The target was the chemotaxis protein CheW from Oligoflexus.

Target sequence: MSGESPSTSTDLEQARYIVYRIGDESFASPLLSIKEIVDPLPYCYVPNDHSYFLGLANLRGQIIGVIDLGLRFGMASSVTADAGVLLIFEEDGASLGALVSAVESAITVDPAEIRSEHAVPSNVPEEAYTGVVLYEERILPVVSLIELMHDGPKESNIA

Starting minibinder: MRREEELEEFKESLEKLKKFLEEEGVEVKTFKIEVKGDELEVDLSPKVSFGELINYLKRFFRR

Predicted starting complex, target first:
């Protein structure tokens, strides 16, 4: 039935995003970049130079890295007041769990509601910031999770 | 009891990773598994950045 073009008339006029919260702030990421969403896993602390890298966890026998997305953004920890949720994403066989405060929803957005050239103030690291999504009177910064799989800018001047 | 089995699986996975890192030439000065309730702590003393560790994980799991 829907065997028409990959880029023209079928489901490509709308995009799917996962909306999540860190503290009182909300963010969006492409749903296709999420491998799965799980409850927080016990993690093993690994001494390192980045406060946001919490350590390693075991997801069904696979060792994954765990980052606190709040700390990665220069905010308070994602789990200061919340139990948290892990957004699992993967590149080249390695998986990383991004710890956020909560997942709010998955949304479908018209391309016109996606503004890649807007410079809206946000805590998202510049290299991971890809624009905003306009959704139900909200402006949601869009985060590229894959860009978080390498060292970020120096954070020694954060606090 | 079930948490004990999950902890043992985690420890086994961490030991495999440690062996891989040592084979790759990463100096592991200390490797302690300490339990604080439901937590483990691994004390790795390498000068390996977050990004470098992720790259090692990519290589580890591709095999």
């Amino acid at each position: 039935m829907s065997g028409e073009s990959p880029s023209t008339s079928t489901d490509l006029e709308q995009a799917r995003y996962i909306v999540y919260r860190i503290g009182d702030e909300s963010f969006a990421s492409p749903l296709l970049s999420i491998k799965e969403i799980v409850d927080p896993l016990p993690y093993c602390y690994v001494p390192n130079d980045h406060s946001y890298f919490l350590g390693l966890a075991n997801l069904r026998g696979q060792i994954i890295g765990v980052i606190d997305l709040g700390l990665r953004f220069g905010m308070a920890s994602s789990v200061t007041a919340d139990a948290g949720v892990l957004l699992i994403f993967e590149e080249d066989g390695a998986s990383l769990g991004a710890l956020v405060s909560a997942v709010e929803s998955a949304i479908t957005v018209d391309p016109a509601e996606i503004r890649s050239e807007h410079a809206v103030p946000s805590n998202v690291p510049e290299e991971a910031y890809t624009g905003v999504v306009l959704y139900e009177e909200r402006i949601l910064p869009v985060v590229s999770l894959i860009e978080l799989m390498h060292d970020g800018p120096k954070e020694s001047n954060i606090a | 009891m079930r948490r004990e089995e999950e902890l043992e699986e985690f420890k086994e996975s961490l030991e495999k990773l440690k062996k891989f890192l040592e084979e790759e030439g990463v100096e592991v000065k200390t490797f302690k598994i300490e339990v604080k309730g439901d937590e483990l702590e691994v004390d790795l003393s390498p000068k390996v950045s977050f990004g470098e560790l992720i790259n090692y994980l990519k290589r580890f799991f591709r095999r």

All structures and binding outcomes here came from computational prediction, not from measurement.

The first mutant changed the binder's leucine 57 to tyrosine and arginine 62 to alanine. Its predicted hold on the target was far looser, and the starting design remained the template. Leu57 had grazed the target's Leu56, Ile63, Gly65 and Ala94, and Arg62 its Asp92. The mutant could not be placed reliably; perhaps tyrosine was too bulky for that patch.

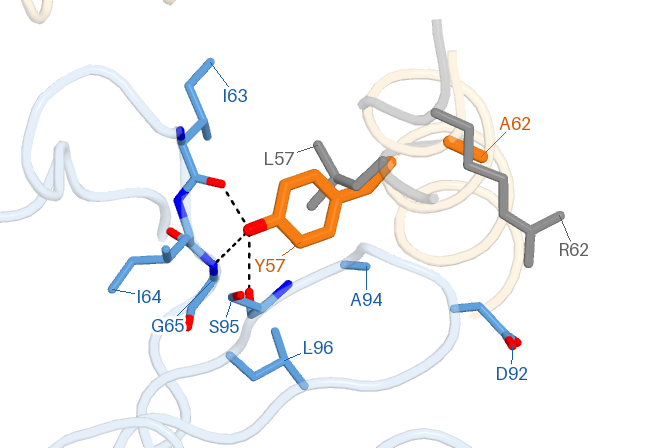
Leucine 57 to tyrosine and arginine 62 to alanine near target Ile63, Asp92 and Ala94, with old side chains gray, new ones orange and target residues blue. Here and below, any dashes link polar atoms that lie close in one sampled model; only those that persist from model to model count as bonds in the text.

Leucine 17 to valine, phenylalanine 50 to tyrosine and lysine 58 to arginine drew a prediction of far worse binding, with no dependable pose. Leu17 had made only light contact, Lys58 had formed salt bridges with target Glu91 and Asp92, and Phe50 had nestled among target residues including Phe53, Ile67 and Met149. Burying a hydroxyl there may have been costly, but no swap was isolated.

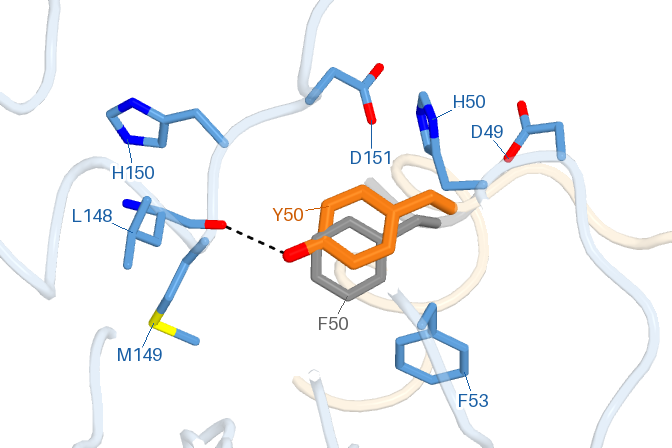
Phenylalanine 50 to tyrosine near target Phe53, Met149 and Asp151.

With glutamate 9 to aspartate, lysine 47 to proline and phenylalanine 60 to tyrosine, the binder was predicted to be tighter than the template, and replaced it. Asp9 kept the hydrogen bond to target Asn58, and position 60 still had no lasting contact. The new proline rested on target Asn48, which lysine had not done, and may have stiffened the binder's loop. Gly51 lost its backbone hydrogen bond to target Asp151.

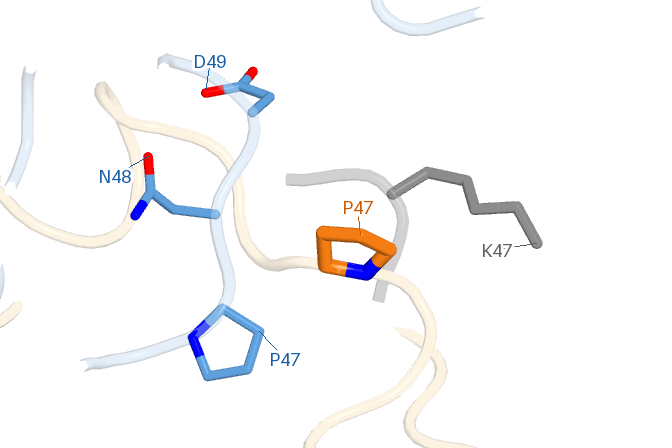
Lysine 47 to proline beside target Pro47, Asn48 and Asp49, with the old binder overlaid on the new pose.

The model suggested that serine 13 to histidine with leucine 14 to lysine severely hindered recognition, leaving no reliable pose. Ser13 had sat against target Ile63, and Leu14 near target Cys44, Val46 and Leu56. A ring and a charge plausibly suited this largely hydrophobic surface poorly.

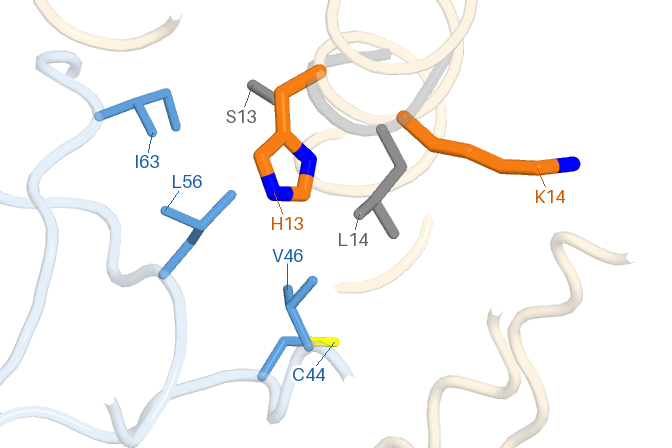
Serine 13 to histidine and leucine 14 to lysine near target Val46, Leu56 and Ile63.

The next change was serine 49 to lysine with lysine 58 to arginine. The predicted hold tightened, and this mutant became the template. Lys49 lay against target Asp49, which serine had only brushed, putting a positive charge beside an acid. Arg58 preserved the salt bridge to target Asp92 and the contact with Ala94, so arginine alone probably had not caused the earlier setback.

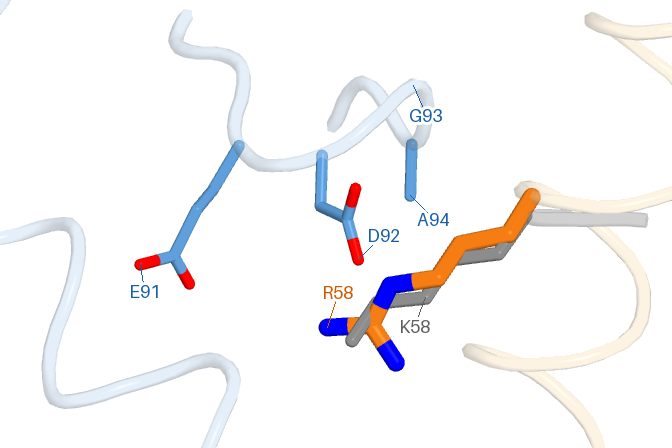
Lysine 58 to arginine beside target Glu91, Asp92 and Ala94.

For leucine 17 to valine with leucine 57 to lysine, the computed call was far worse. The binder shifted, bringing Val17 onto target Ile63, while Lys57 traded leucine's contacts with target Ile63, Ile64 and Ala94 for Gln62. Binder Val48 lost its backbone pairing with target Pro47. The charge may have pushed the second helix off its nonpolar seat.

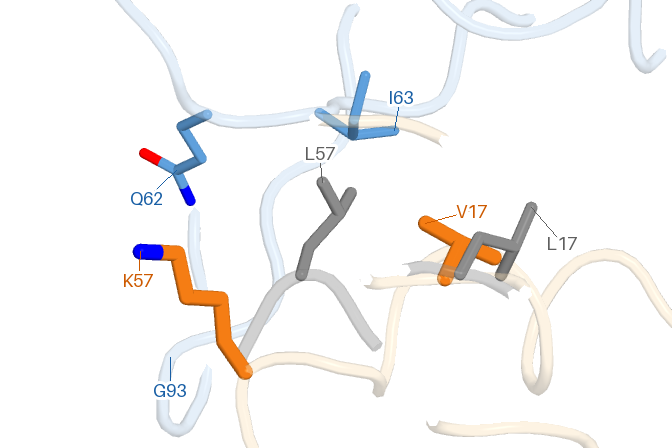
Leucine 57 to lysine and leucine 17 to valine near target Gln62, Ile63 and Gly93, with the old binder overlaid on the new pose.

Proline 47 to isoleucine with tyrosine 56 to phenylalanine left the binder likely far looser than the template. Ile47 spread from target Asn48 onto the neighbouring Pro47 and Asp49, while Phe56 only skimmed target Leu56, where tyrosine had packed. Lost loop rigidity or that weaker packing might have outweighed the added contact.

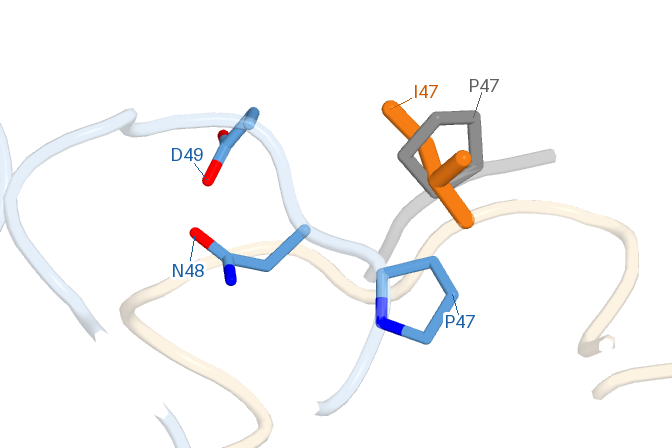
Proline 47 to isoleucine beside target Pro47, Asn48 and Asp49.

Modelling indicated that leucine 40 to glutamate with valine 48 to isoleucine greatly impaired recognition, and no pose was convincing. Leu40, on a binder strand, had covered target Cys44, a poor partner for a carboxylate. Val48 had formed backbone hydrogen bonds with target Pro47 and Asp49, which a larger side chain might have disturbed.

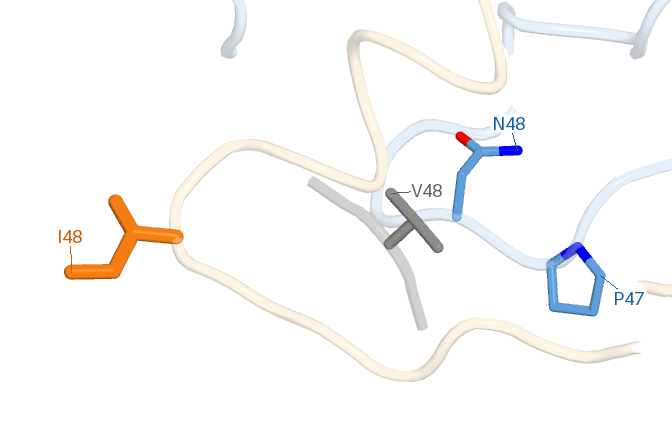
Valine 48 to isoleucine near target Pro47 and Asn48, overlaid on the template's pose.

Another mutant took phenylalanine 10 to histidine, leucine 14 to glutamine and valine 48 to leucine. Its expected grip was far weaker, with no settled placement. Phe10 had packed against target Tyr43, Cys44, Leu56 and Ala57, with Leu14 alongside. Making both polar probably undermined the first helix's hydrophobic face, though the loop swap could also have contributed.

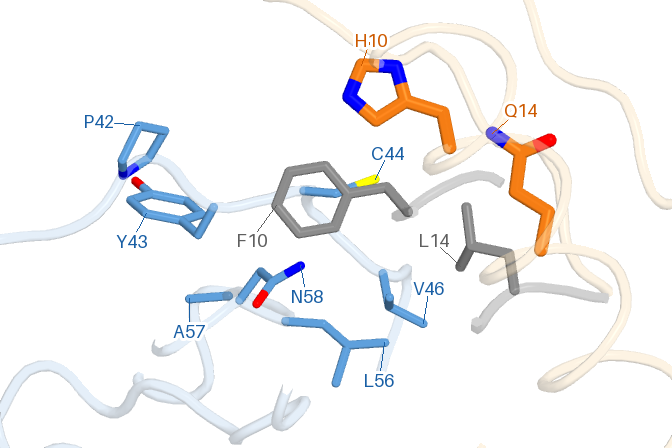
Phenylalanine 10 to histidine and leucine 14 to glutamine near target Tyr43, Cys44 and Leu56, overlaid on the template's pose.

Glutamate 6 to alanine with phenylalanine 61 to leucine was called worse in the prediction. Ala6 gave up glutamate's contact with target Pro42 and only grazed Asn58. Leu61 settled on target Ile63, whereas phenylalanine had brushed Gln62 and Gly93. With packing also gained elsewhere, the contacts did not clearly explain the decline.

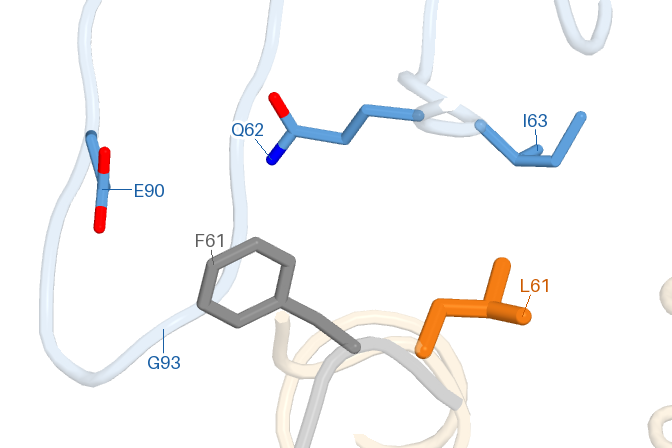
Phenylalanine 61 to leucine near target Gln62, Ile63 and Gly93.

With lysine 49 to arginine and phenylalanine 61 to glutamine, predicted binding was about level with the template, which was kept. Gln61 hydrogen-bonded to target Gln62 and the backbone of Ile63, but Arg49 largely withdrew from target Asp49. A gain and a loss may have cancelled.

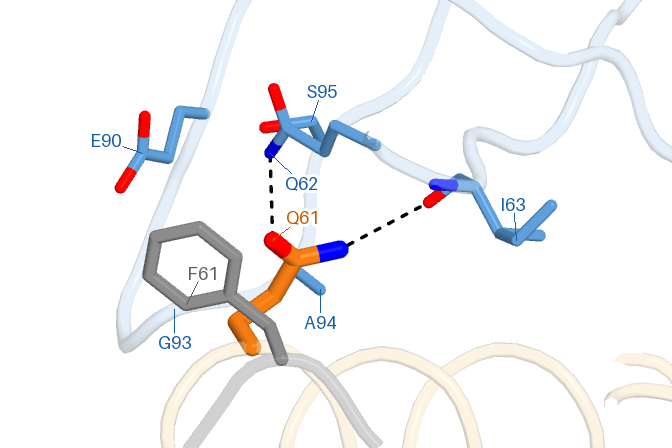
Phenylalanine 61 to glutamine near target Gln62, Ile63 and Gly93.

The model suggested that arginine 58 to histidine with phenylalanine 61 to leucine hindered recognition. His58 still touched target Asp92 and Ala94 but lost the salt bridge, as expected of a shorter, mostly neutral side chain. Leu61 leaned on target Gln62 without hydrogen bonding, and the binder's Leu57 left target Ile64.

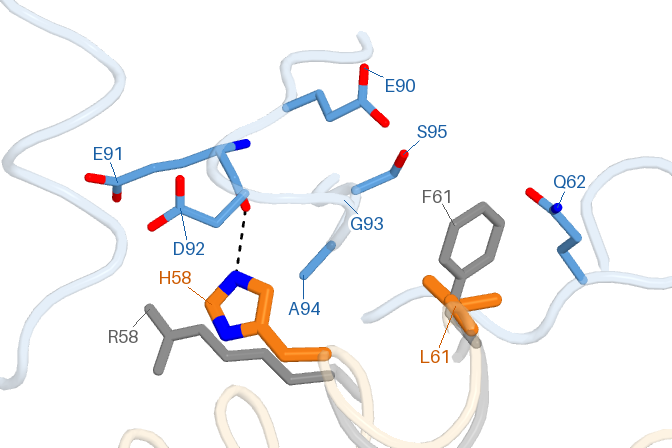
Arginine 58 to histidine and phenylalanine 61 to leucine near target Gln62, Asp92 and Ala94.

Changing phenylalanine 10 to threonine, leucine 53 to phenylalanine and arginine 58 to lysine loosened the predicted hold sharply, and no trustworthy pose emerged. Lysine had paired with target Asp92 before, so the other swaps were likelier causes. Threonine could hardly cover Phe10's patch, and a ring might have crowded target Asn48 and Phe53, where Leu53 had fitted.

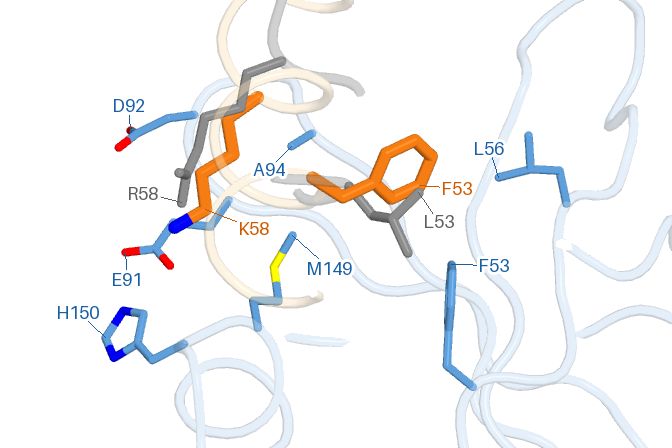
Leucine 53 to phenylalanine and arginine 58 to lysine near target Phe53, Asp92 and Ala94.

For phenylalanine 10 to glutamate, leucine 17 to aspartate and leucine 53 to valine, the modelled verdict was far worse, without a credible pose. Acids replaced hydrophobic residues facing target Leu56 and Val46, probably making that face costly to bury. Valine may also have fallen short of target Phe53.

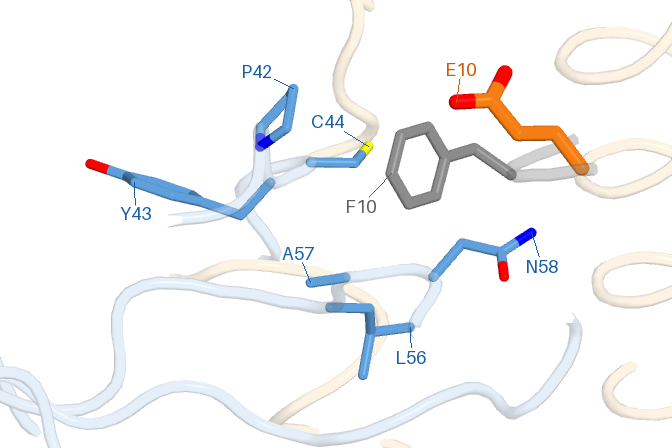
Phenylalanine 10 to glutamate near target Cys44, Leu56 and Ala57, overlaid on the template's pose.

Valine 48 to histidine with phenylalanine 61 to valine was expected to bind far more loosely than the template, and its placement was uncertain. Like the other replacements for Val48, histidine was larger and might have upset the backbone pairing with the target's loop. Val61 offered no polar group to target Gln62.

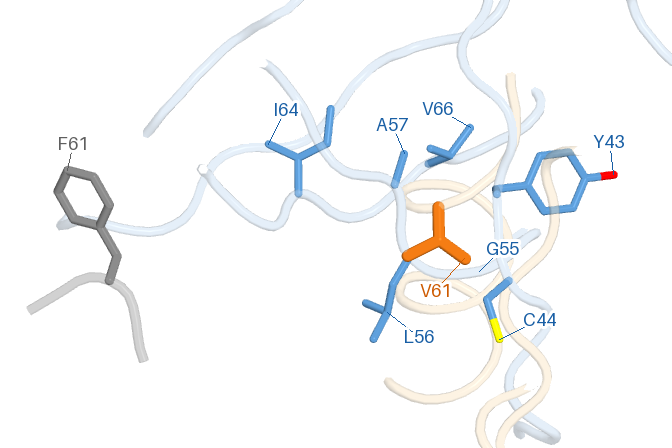
Phenylalanine 61 to valine, overlaid on the template's pose, with target Gly55, Leu56, Ala57 and Ile64 among the residues drawn.

Modelling indicated that valine 42 to leucine with phenylalanine 61 to asparagine enhanced recognition, and both swaps entered the template. Leu42 packed on target Val46, where valine had touched target Pro47. Asn61 lay against target Gln62 and hydrogen-bonded to Ser95 and the Gly93 backbone. A short amide seemed to suit this polar edge, though the credit could not be divided.

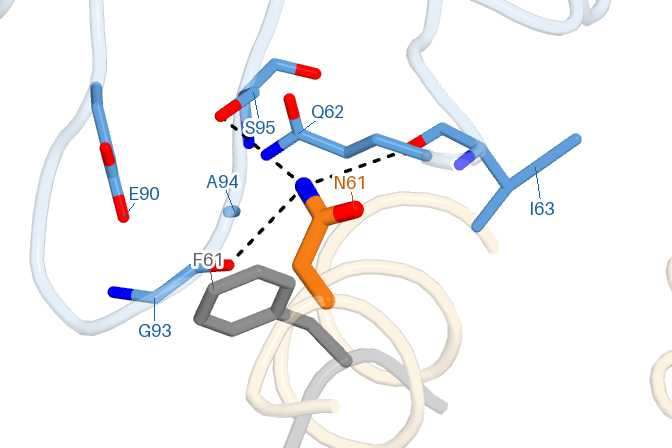
Phenylalanine 61 to asparagine near target Gln62, Gly93 and Ser95.

The following change was phenylalanine 10 to leucine with leucine 42 back to valine. The predicted hold was looser. Leu10 kept target Leu56, Ala57 and Asn58 but lost Cys44 and Ile63, suggesting that the ring's breadth mattered. Val42 returned from target Val46 to Pro47, and binder Leu14 lost its packing too.

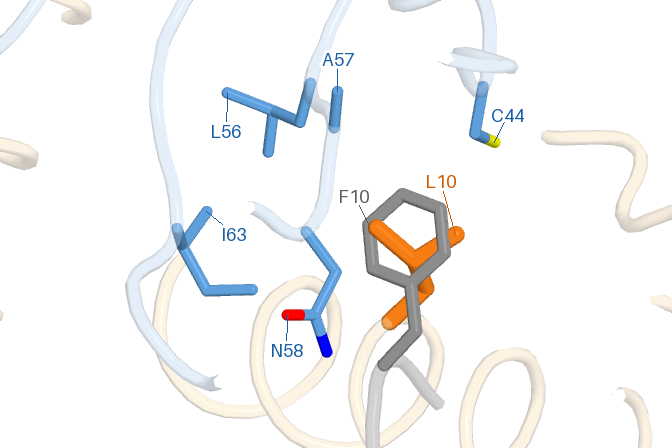
Phenylalanine 10 to leucine near target Cys44, Leu56 and Ile63.

Leucine 44 to isoleucine with phenylalanine 50 to valine made essentially no predicted difference, so the template stayed. Ile44 still rested on target Pro47. Val50 kept the backbone hydrogen bond to target Asp49 and contact with His50 and Phe53, but lost Ile67, Met149 and Asp151. Binder Ile54 picked up Met149, perhaps compensating.

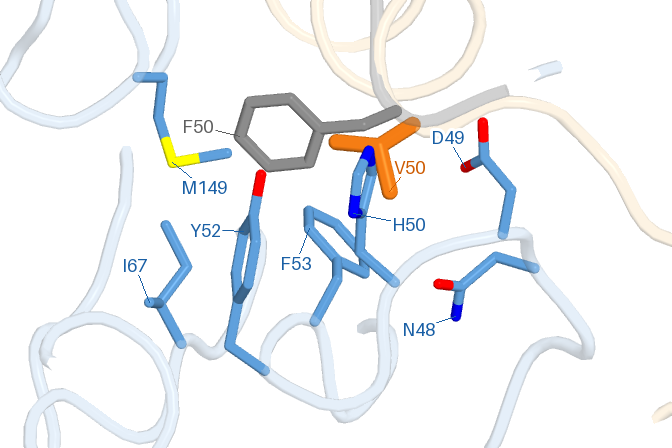
Phenylalanine 50 to valine near target His50, Phe53 and Met149.

The best design was the template carrying Asp9, Leu42, Pro47, Lys49, Arg58, Tyr60 and Asn61. It was predicted to bind far better than the start, with a confidently modelled interface.

Final sequence: MRREEELEDFKESLEKLKKFLEEEGVEVKTFKIEVKGDELELDLSPPVKFGELINYLRRYNRR

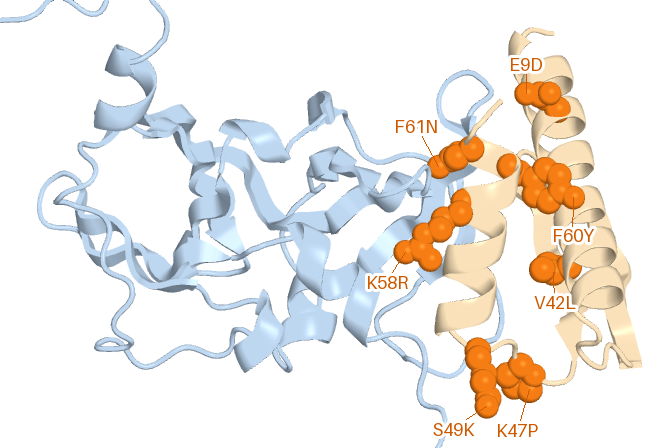
The whole final complex, with the target pale blue, the binder pale orange and side chains that differ from the start as orange spheres.

Although swaps were never tested singly, the predictions favored a hydrophobic centre: binder Phe10 and Leu14 over target Cys44 and Leu56, Tyr56 on target Leu56, Leu57 on Ile63 and Ile64, Leu53 on Phe53, and Leu42 on Val46. In the binder's loop they favored Pro47, Val48 for backbone pairing, and Lys49 beside target Asp49, followed by a nonpolar residue at 50, not necessarily aromatic. At the edge they favored a positive side chain at 58 near target Asp92 and asparagine at 61 reaching Gly93 and Ser95. They weighed against polar or charged residues at binder positions 10, 14 and 57, shrinking Phe10, resizing Leu53, enlarging Val48, and leucine or valine at 61.